# Reshaping a nanobody against a Bradyrhizobium cupin

The starting design is a 118-residue nanobody modelled against a cupin type-2 domain-containing protein from Bradyrhizobium.

Target: MKWCLGVLIAGVLISAASAQDSPFRKELKRADLSGTNMEVITSINEIKPGDSSALHVHHGEESFYVVSGGTIELPDGKQVPFPTGTTGINRRDVPHGAFKVVGDKPIVYLSTHIVDKGVPLYDTPK

Starting nanobody: QVQLVESGGGLVQAGGSLRLSCVVSGSISSFSDVGWYRQAPGKQRELVAAILFTGYAYYVDSVKGRFTISKDNAKKTVYLQMNSLKPEDTADYFCNLLIYGVNSREVWGQGTQVTVSS

Modelled complex:
């Protein structure tokens, strides 16, 4: 049972709410965004083949750049390239993630979050 | 270059329905999000609904259960079915395409006006 696995402590923060909000994210820098009640967080993220990014939201924008690309598998099983140099912006409270890394190498990306202070960086949709 | 052309807006009574269409010209990357935004006079543009490149459909709370986003890749068309319309839904509606990849970018249509009268 899940309780027998000692997972009760997580109480549902579904594995996604692991230490530092994601098992794949390493925080590099953090500072207040001047003149606001928001903060800037820069992280490096590494997702190895076989691991999955869960569907999640942030309470602010996330900018990202793929440092070392690879291939991802979508929830419907379709595999698509996620190449080096890919950039994007995940908007406040819009869900994203929900892919599995496949192939023979990790996907590594740099992310900068500009988000509300005092709330978890990762949250579940709805 | 990718261009988006919305159609299907118009005047409708409260409680009525409209279906917006967004025809995408040019190539559509499968690595893209499609969405509908709206902007009422004097307001900021707000996201209404999106289909993420993962296939996940997202709706803002005020339209859940009333609006449905869909796409037809063969016709290169994104739809917004709007049911149980309210005067508060009155706005310009814009189709949006967020293309990921090395040349990632965001493309907007010119909009189509929806007016819901009581």
């Amino acid at each position: 049972m899940k309780w027998c696995l000692g997972v009760l402590i997580a109480g549902v923060l579904i594995s996604a709410a692991s230490a530092q909000d994601s098992p794949f994210r390493k925080e590099l820098k953090r500072a207040d965004l001047s003149g606001t009640n928001m903060e800037v967080i820069t992280s490096i993220n590494e997702i190895k083949p076989g691991d999955s990014s869960a569907l999640h939201v942030h309470h602010g924008e996330e900018s990202f750049y793929v440092v070392s690309g690879g291939t991802i598998e979508l929830p419907d099983g379709k595999q698509v390239p996620f190449p080096t140099g890919t950039t994007g912006i995940n908007r406040r409270d819009v869900p994203h993630g929900a892919f599995k890394v496949v192939g023979d190498k990790p996907i590594v990306y740099l992310s900068t979050h500009i988000v509300d202070k005092g709330v978890p960086l990762y949250d579940t949709p709805k | 270059q990718v261009q988006l052309v919305e159609s299907g807006g118009g005047l409708v009574q409260a409680g009525g329905s409209l279906r917006l269409s967004c025809v995408v010209s040019g190539s559509i990357s499968s690595f893209s999000d499609v969405g509908w935004y709206r902007q009422a006079p004097g307001k900021q543009r707000e996201l209404v609904a999106a289909i993420l490149f993962t296939g996940y459909a997202y709706y803002v709370d005020s339209v859940k259960g009333r609006f449905t986003i869909s796409k037809d890749n063969a016709k290169k068309t994104v739809y917004l079915q709007m049911n149980s319309l309210k005067p508060e839904d009155t706005a310009d509606y814009f189709c949006n395409l967020l293309i990921y990849g090395v040349n990632s970018r965001e493309v907007w249509g010119q909009g189509t006006q929806v007016t819901v009268s009581s």

Numbering is sequential along each chain, not by antibody convention. In CDR1, F31 rests on target F82 and T86. In CDR2, F53 meets target I72 and L74, while L52, Y56 and Y58 gather around target P95. In CDR3, Y100 lies against target F64 and G88, S104 hydrogen-bonds to target T87, and E106 pairs with target R91.

Nothing here is measured: all structures and outcomes are computed predictions. Each design changes the reference, the best nanobody so far, and its changes carry forward only if it improves on it.

## S32Y/Y56F/A57Y

Y56 touches target L55 and P95; S32 and A57 have no lasting contact. The model shows a large improvement, making this design the reference. F56 lies against target L55, P75 and A98, and framework Y37 hydrogen-bonds to target R91, while neither new tyrosine engages steadily. Losing the hydroxyl plausibly suits this nonpolar patch, though the changes are not separated here.

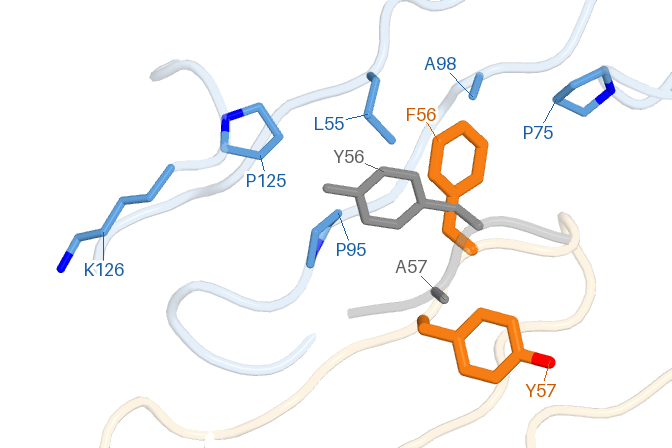
Y56F and A57Y near target L55, P75, P95 and A98, with old side chains gray, new ones orange and target residues blue. Each close-up shows one of several predicted models, with close polar atoms joined by dashes; the discussion ignores those that don't recur across predictions.

## T54L/G101L

T54 grazes target L74, P75, G97 and A98, and G101 grazes target P83, G85 and T86. This variant is predicted to bind far more weakly than the reference. The model finds no reliable placement for it; either leucine may be too bulky.

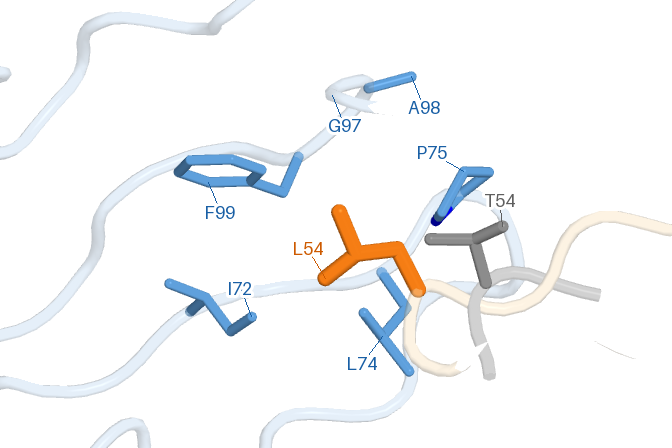
T54L near target L74, P75, G97 and A98.

## L52N/F56W/Y58D

L52 and Y58 share target V94, Y58 also meets target P95, and F56 covers target L55, P75 and A98. The computed verdict is strongly detrimental, with no dependable binding geometry. Asparagine and aspartate probably suit this nonpolar surface poorly, and tryptophan may crowd it.

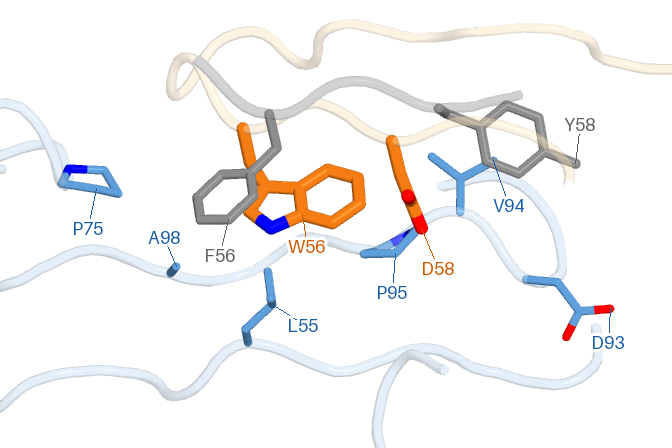
F56W and Y58D near target L55, P75, V94 and P95.

## F56Y

This change restores the hydroxyl to the ring touching target L55, P75 and A98. The prediction is a regression from the reference. Y56 keeps target L55 but trades P75 and A98 for P95. The patch seems to prefer a wholly nonpolar ring, so phenylalanine likely contributed to the earlier gain.

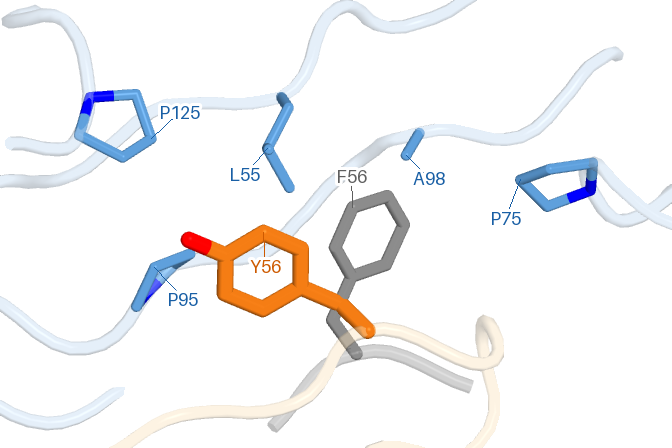
F56Y near target L55, P75, P95 and A98.

## V102W

V102, in CDR3, sits against target P83. Set against the reference, the variant is a much weaker predicted binder. W102 contacts target G85 instead, suggesting that the large indole cannot occupy valine's place.

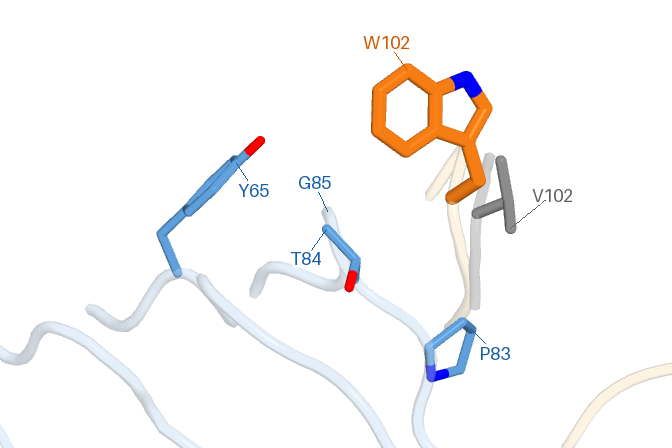
V102W near target P83, T84 and G85.

## F31W/G101Y

F31 contacts target V80 and F82, while G101 skims target P83, G85 and T86. The modelled effect is severely detrimental, and the binder's position becomes uncertain. Both changes add bulk, and either could obstruct a close approach.

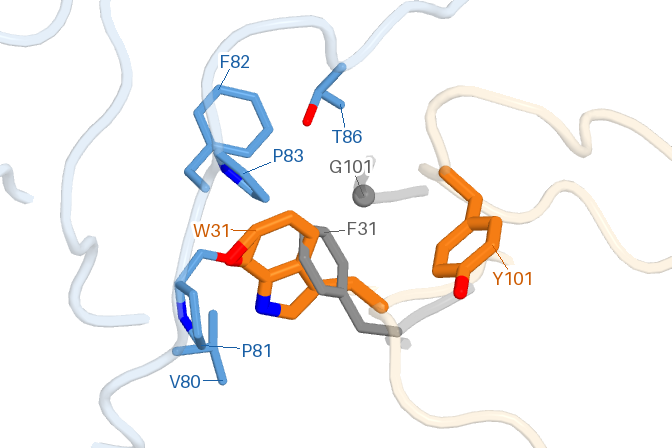
F31W and G101Y near target V80, F82, P83 and T86.

## Y100F/G101T/S104A

Y100 touches target T86, G101 lies lightly beside it, and S104 hydrogen-bonds to the backbone of target T87. The result is a large predicted regression. F100 adds contact with target F64, but A104 cannot make serine's bond, and T101 only brushes the surface. Binder Y37 and V102 also lose their partners, so the cost may be spread out.

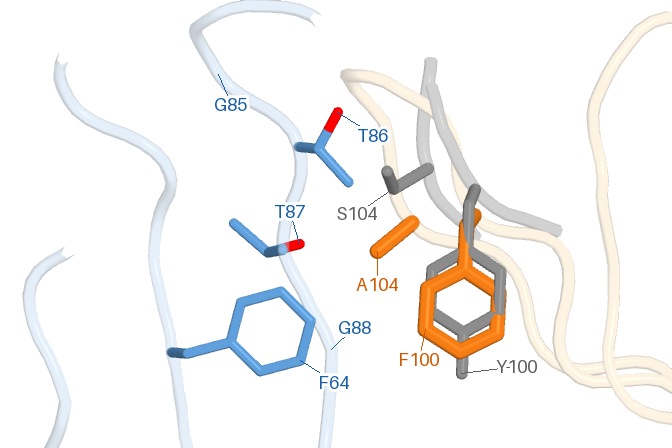
Y100F and S104A near target F64, T86 and T87.

## Y100A/V102P

Y100 rests on target T86, and V102 on target P83. This variant is expected to bind far more weakly, and no convincing complex emerges. Alanine removes contact surface while proline constrains the backbone; either could unsettle CDR3.

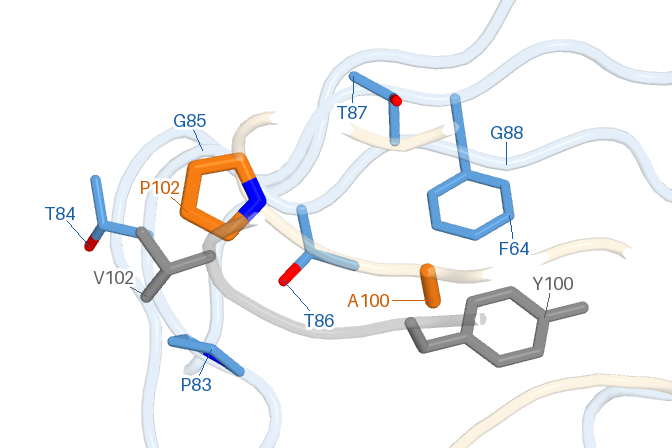
V102P and Y100A near target F64, P83 and T86.

## L52T

L52, in CDR2, leans on target V94. The computed verdict is beneficial, and this design becomes the reference. T52 only grazes target V94 and P95, but binder L47, Y58 and Y100 gain contacts with target R91, D93 and F64, respectively. A shorter side chain may let the surrounding interface settle.

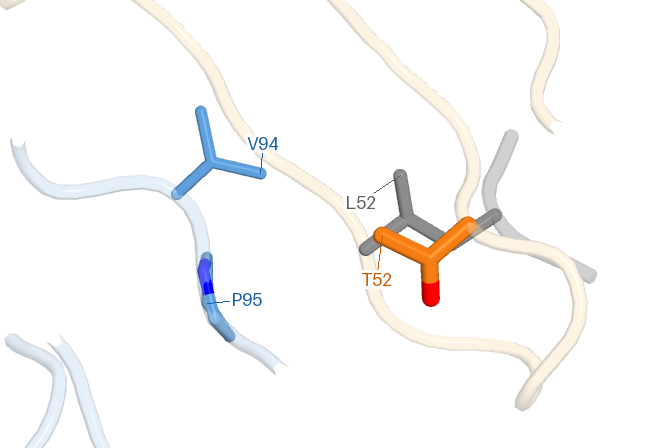
L52T near target V94 and P95.

## F31L/Y100K

F31 touches target V80, and Y100 touches target F64 and T86. The prediction is an improvement, and both changes enter the reference. L31 reaches target V80 and F82. K100 lies along target F64 and hydrogen-bonds to N90 and the backbone of I89. G101 gains a backbone-to-backbone bond with target T87, which S104 releases. Lysine's nonpolar stem and polar tip seem well matched here, although leucine may share the credit.

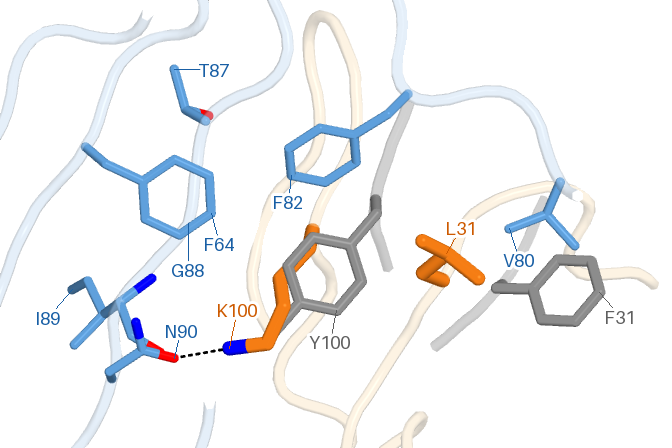
Y100K and F31L near target F64, V80, F82, I89 and N90.

## Y57Q

Y57 has only a glancing contact with target P95. Compared with the reference, the variant is a weaker predicted binder. Q57 touches just as lightly, so direct contacts do not explain the drop. Neighboring F56 loses target P95, hinting that tyrosine helps shape CDR2.

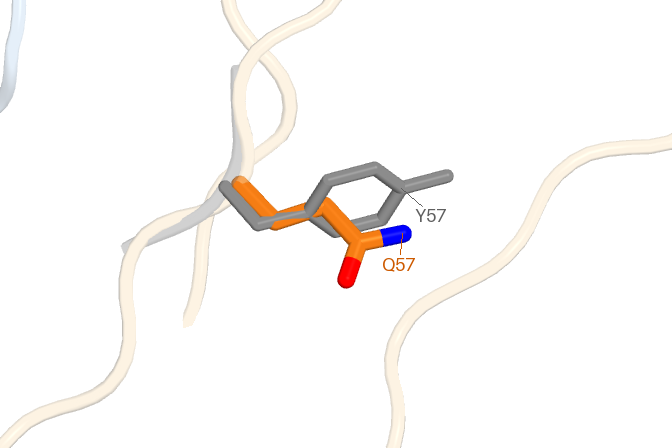
Y57Q, with no target residue close enough to draw.

## L31I/G101R

L31 contacts target V80 and F82, and G101 bonds through its backbone to target T87. The modelled effect is strongly detrimental. I31 retains leucine's partners, but R101 meets target P83 and loses the bonding to T87. K100 also loses target F64 and I89. Despite new contacts elsewhere, arginine probably displaces CDR3, though it is not tested alone.

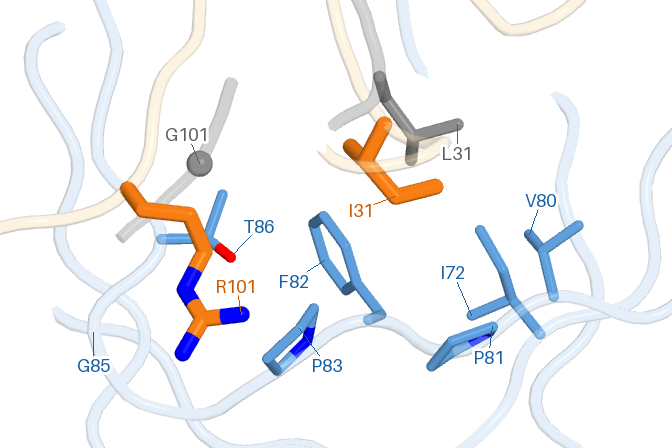
L31I and G101R near target V80, F82 and P83.

## T52K/F56Y/Y57I

T52 and Y57 skim target P95, while F56 covers target L55, P95 and A98. The model shows a large regression. K52 reaches target V94 and H96, Y56 loses target A98, and I57 has no steady partner. Binder L47, Y58 and K100 shed the contacts gained at their positions with L52T, consistent with a long side chain at 52 shifting the fit.

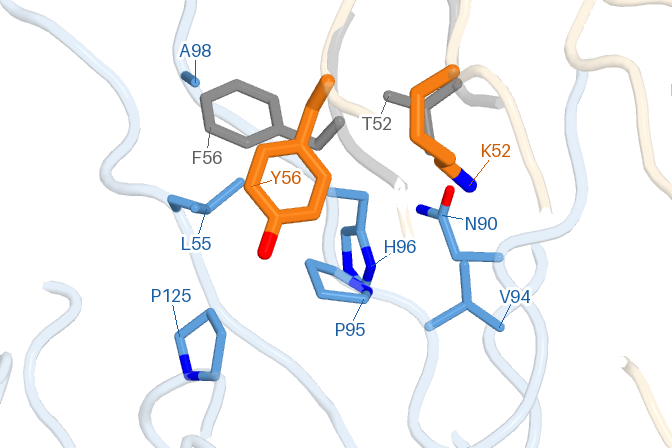
F56Y and T52K near target L55, V94, P95, H96 and A98.

## F53W/K100N

F53 touches target L74, and K100 engages target F64, I89 and N90. The variant is predicted to bind more weakly than the reference. W53 spreads across target I72, L74 and F82, but N100 contacts only target G88. The broader aromatic contact may not repay the loss of lysine's hydrogen bonds.

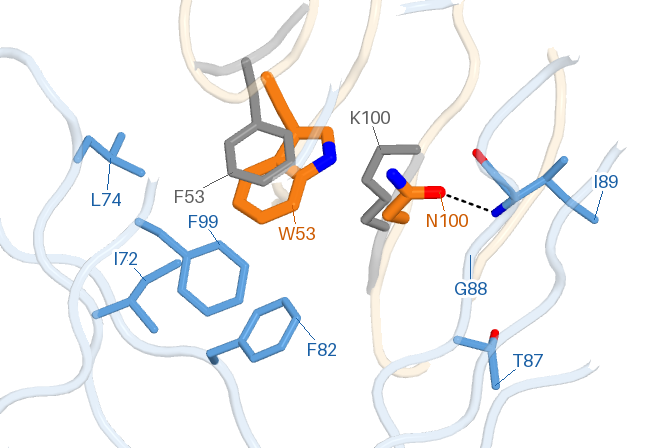
K100N and F53W near target I72, L74, F82 and G88.

## F56K/Y58M/K100N

F56 covers target L55, P95 and A98, Y58 meets target D93 and V94, and K100 engages target F64, I89 and N90. The computed verdict is heavily detrimental. K56 keeps only target L55, M58 moves to target P95, and N100 again settles on target G88. Losing the CDR2 rings probably compounds asparagine's short reach.

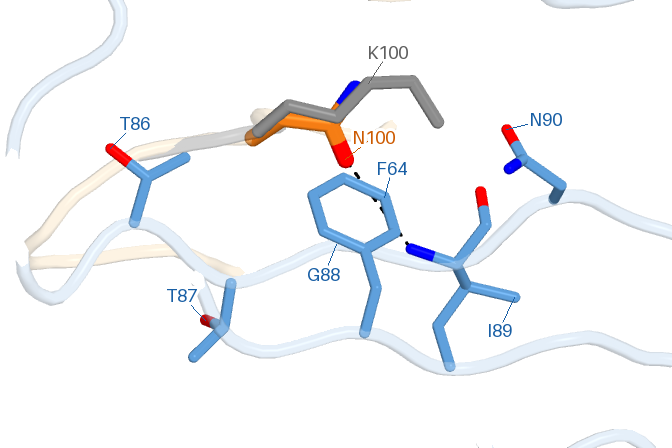
K100N near target F64, G88, I89 and N90.

## F56Y/K100I/V102P

F56 occupies the patch around target L55, K100 bonds to target I89 and N90, and V102 touches target P83 and G85. The prediction is a regression. Y56 keeps phenylalanine's partners, but P102 loses target G85, and I100, with no polar tip, merely brushes the surface. Any of these changes could contribute.

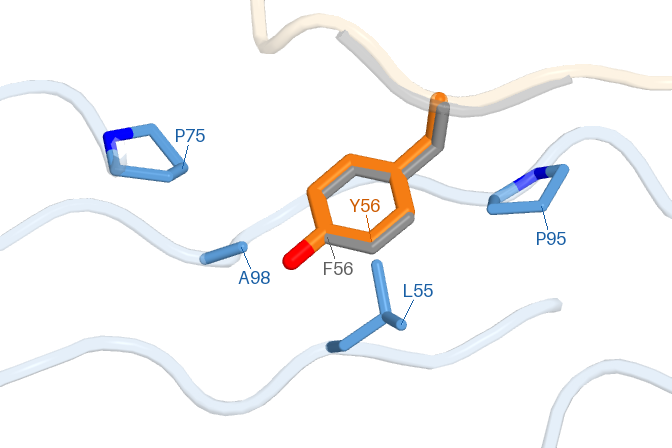
F56Y near target L55, P75, P95 and A98.

## L31V/F53H/S104G

L31 contacts target V80 and F82, F53 contacts target L74, and S104 grazes target T87. This variant is a far weaker predicted binder. V31 loses target F82, H53 scarcely reaches target L74, and G104 remains marginal. Smaller or more polar side chains likely cover this hydrophobic patch less well.

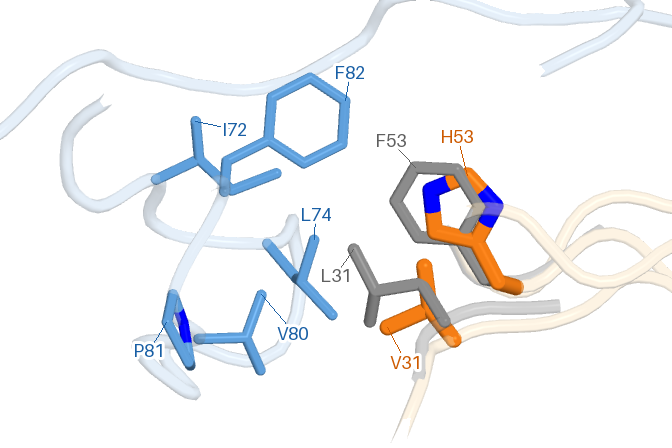
L31V and F53H near target L74, V80 and F82.

## V102P

V102 spans target P83 and G85. The modelled effect is detrimental. P102 keeps target P83 but loses G85, and new contacts by F56 and S104 do not compensate. Proline may restrict the backbone just where neighboring G101 bonds to the target.

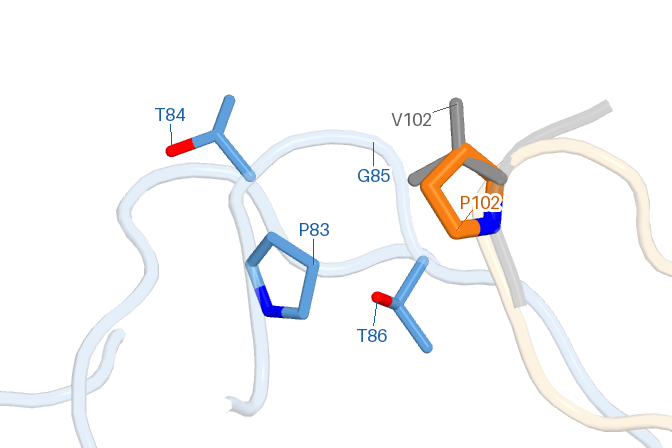
V102P near target P83, T84 and G85.

## What this target wants from a binder

The best design comes from the F31L/Y100K step and carries F31L/S32Y/L52T/Y56F/A57Y/Y100K. It is predicted to bind far better than the start, with a confidently modelled interface.

Final nanobody: QVQLVESGGGLVQAGGSLRLSCVVSGSISSLYDVGWYRQAPGKQRELVAAITFTGFYYYVDSVKGRFTISKDNAKKTVYLQMNSLKPEDTADYFCNLLIKGVNSREVWGQGTQVTVSS

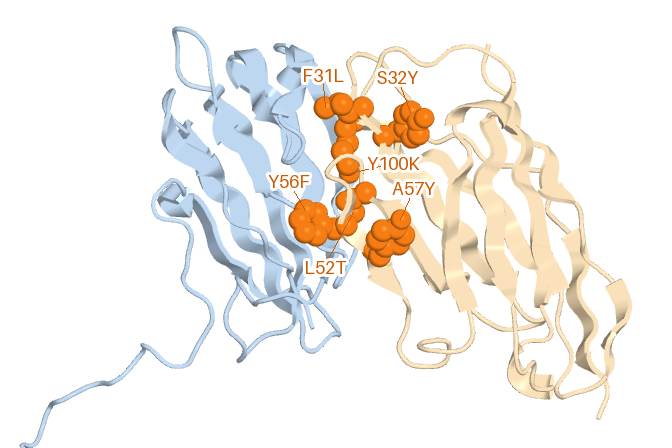
The final complex, with the target pale blue, the binder pale orange and side chains that differ from the start as orange spheres.

The predictions favor nonpolar cover from CDR1 and CDR2: L31 on target V80 and F82, F53 on target L74, and F56 on target L55, P95 and A98. They also favor a compact T52 and tyrosine at 57, both of which seem to act indirectly. T54 against target P75, Y58 against target D93 and V94, and L47 against target R91 complete this side.

In CDR3, the predictions favor a long, polar-tipped K100 reaching target I89 and N90, a G101 whose backbone bonds to target T87, and a modest V102 against target P83 and G85. L98 adds contact with target I89.

Single changes argue against a hydroxyl at 56, glutamine at 57, and tryptophan or proline at 102. Every design that replaces G101 fares far worse in the model, though always alongside other changes, so added bulk there is a likely liability.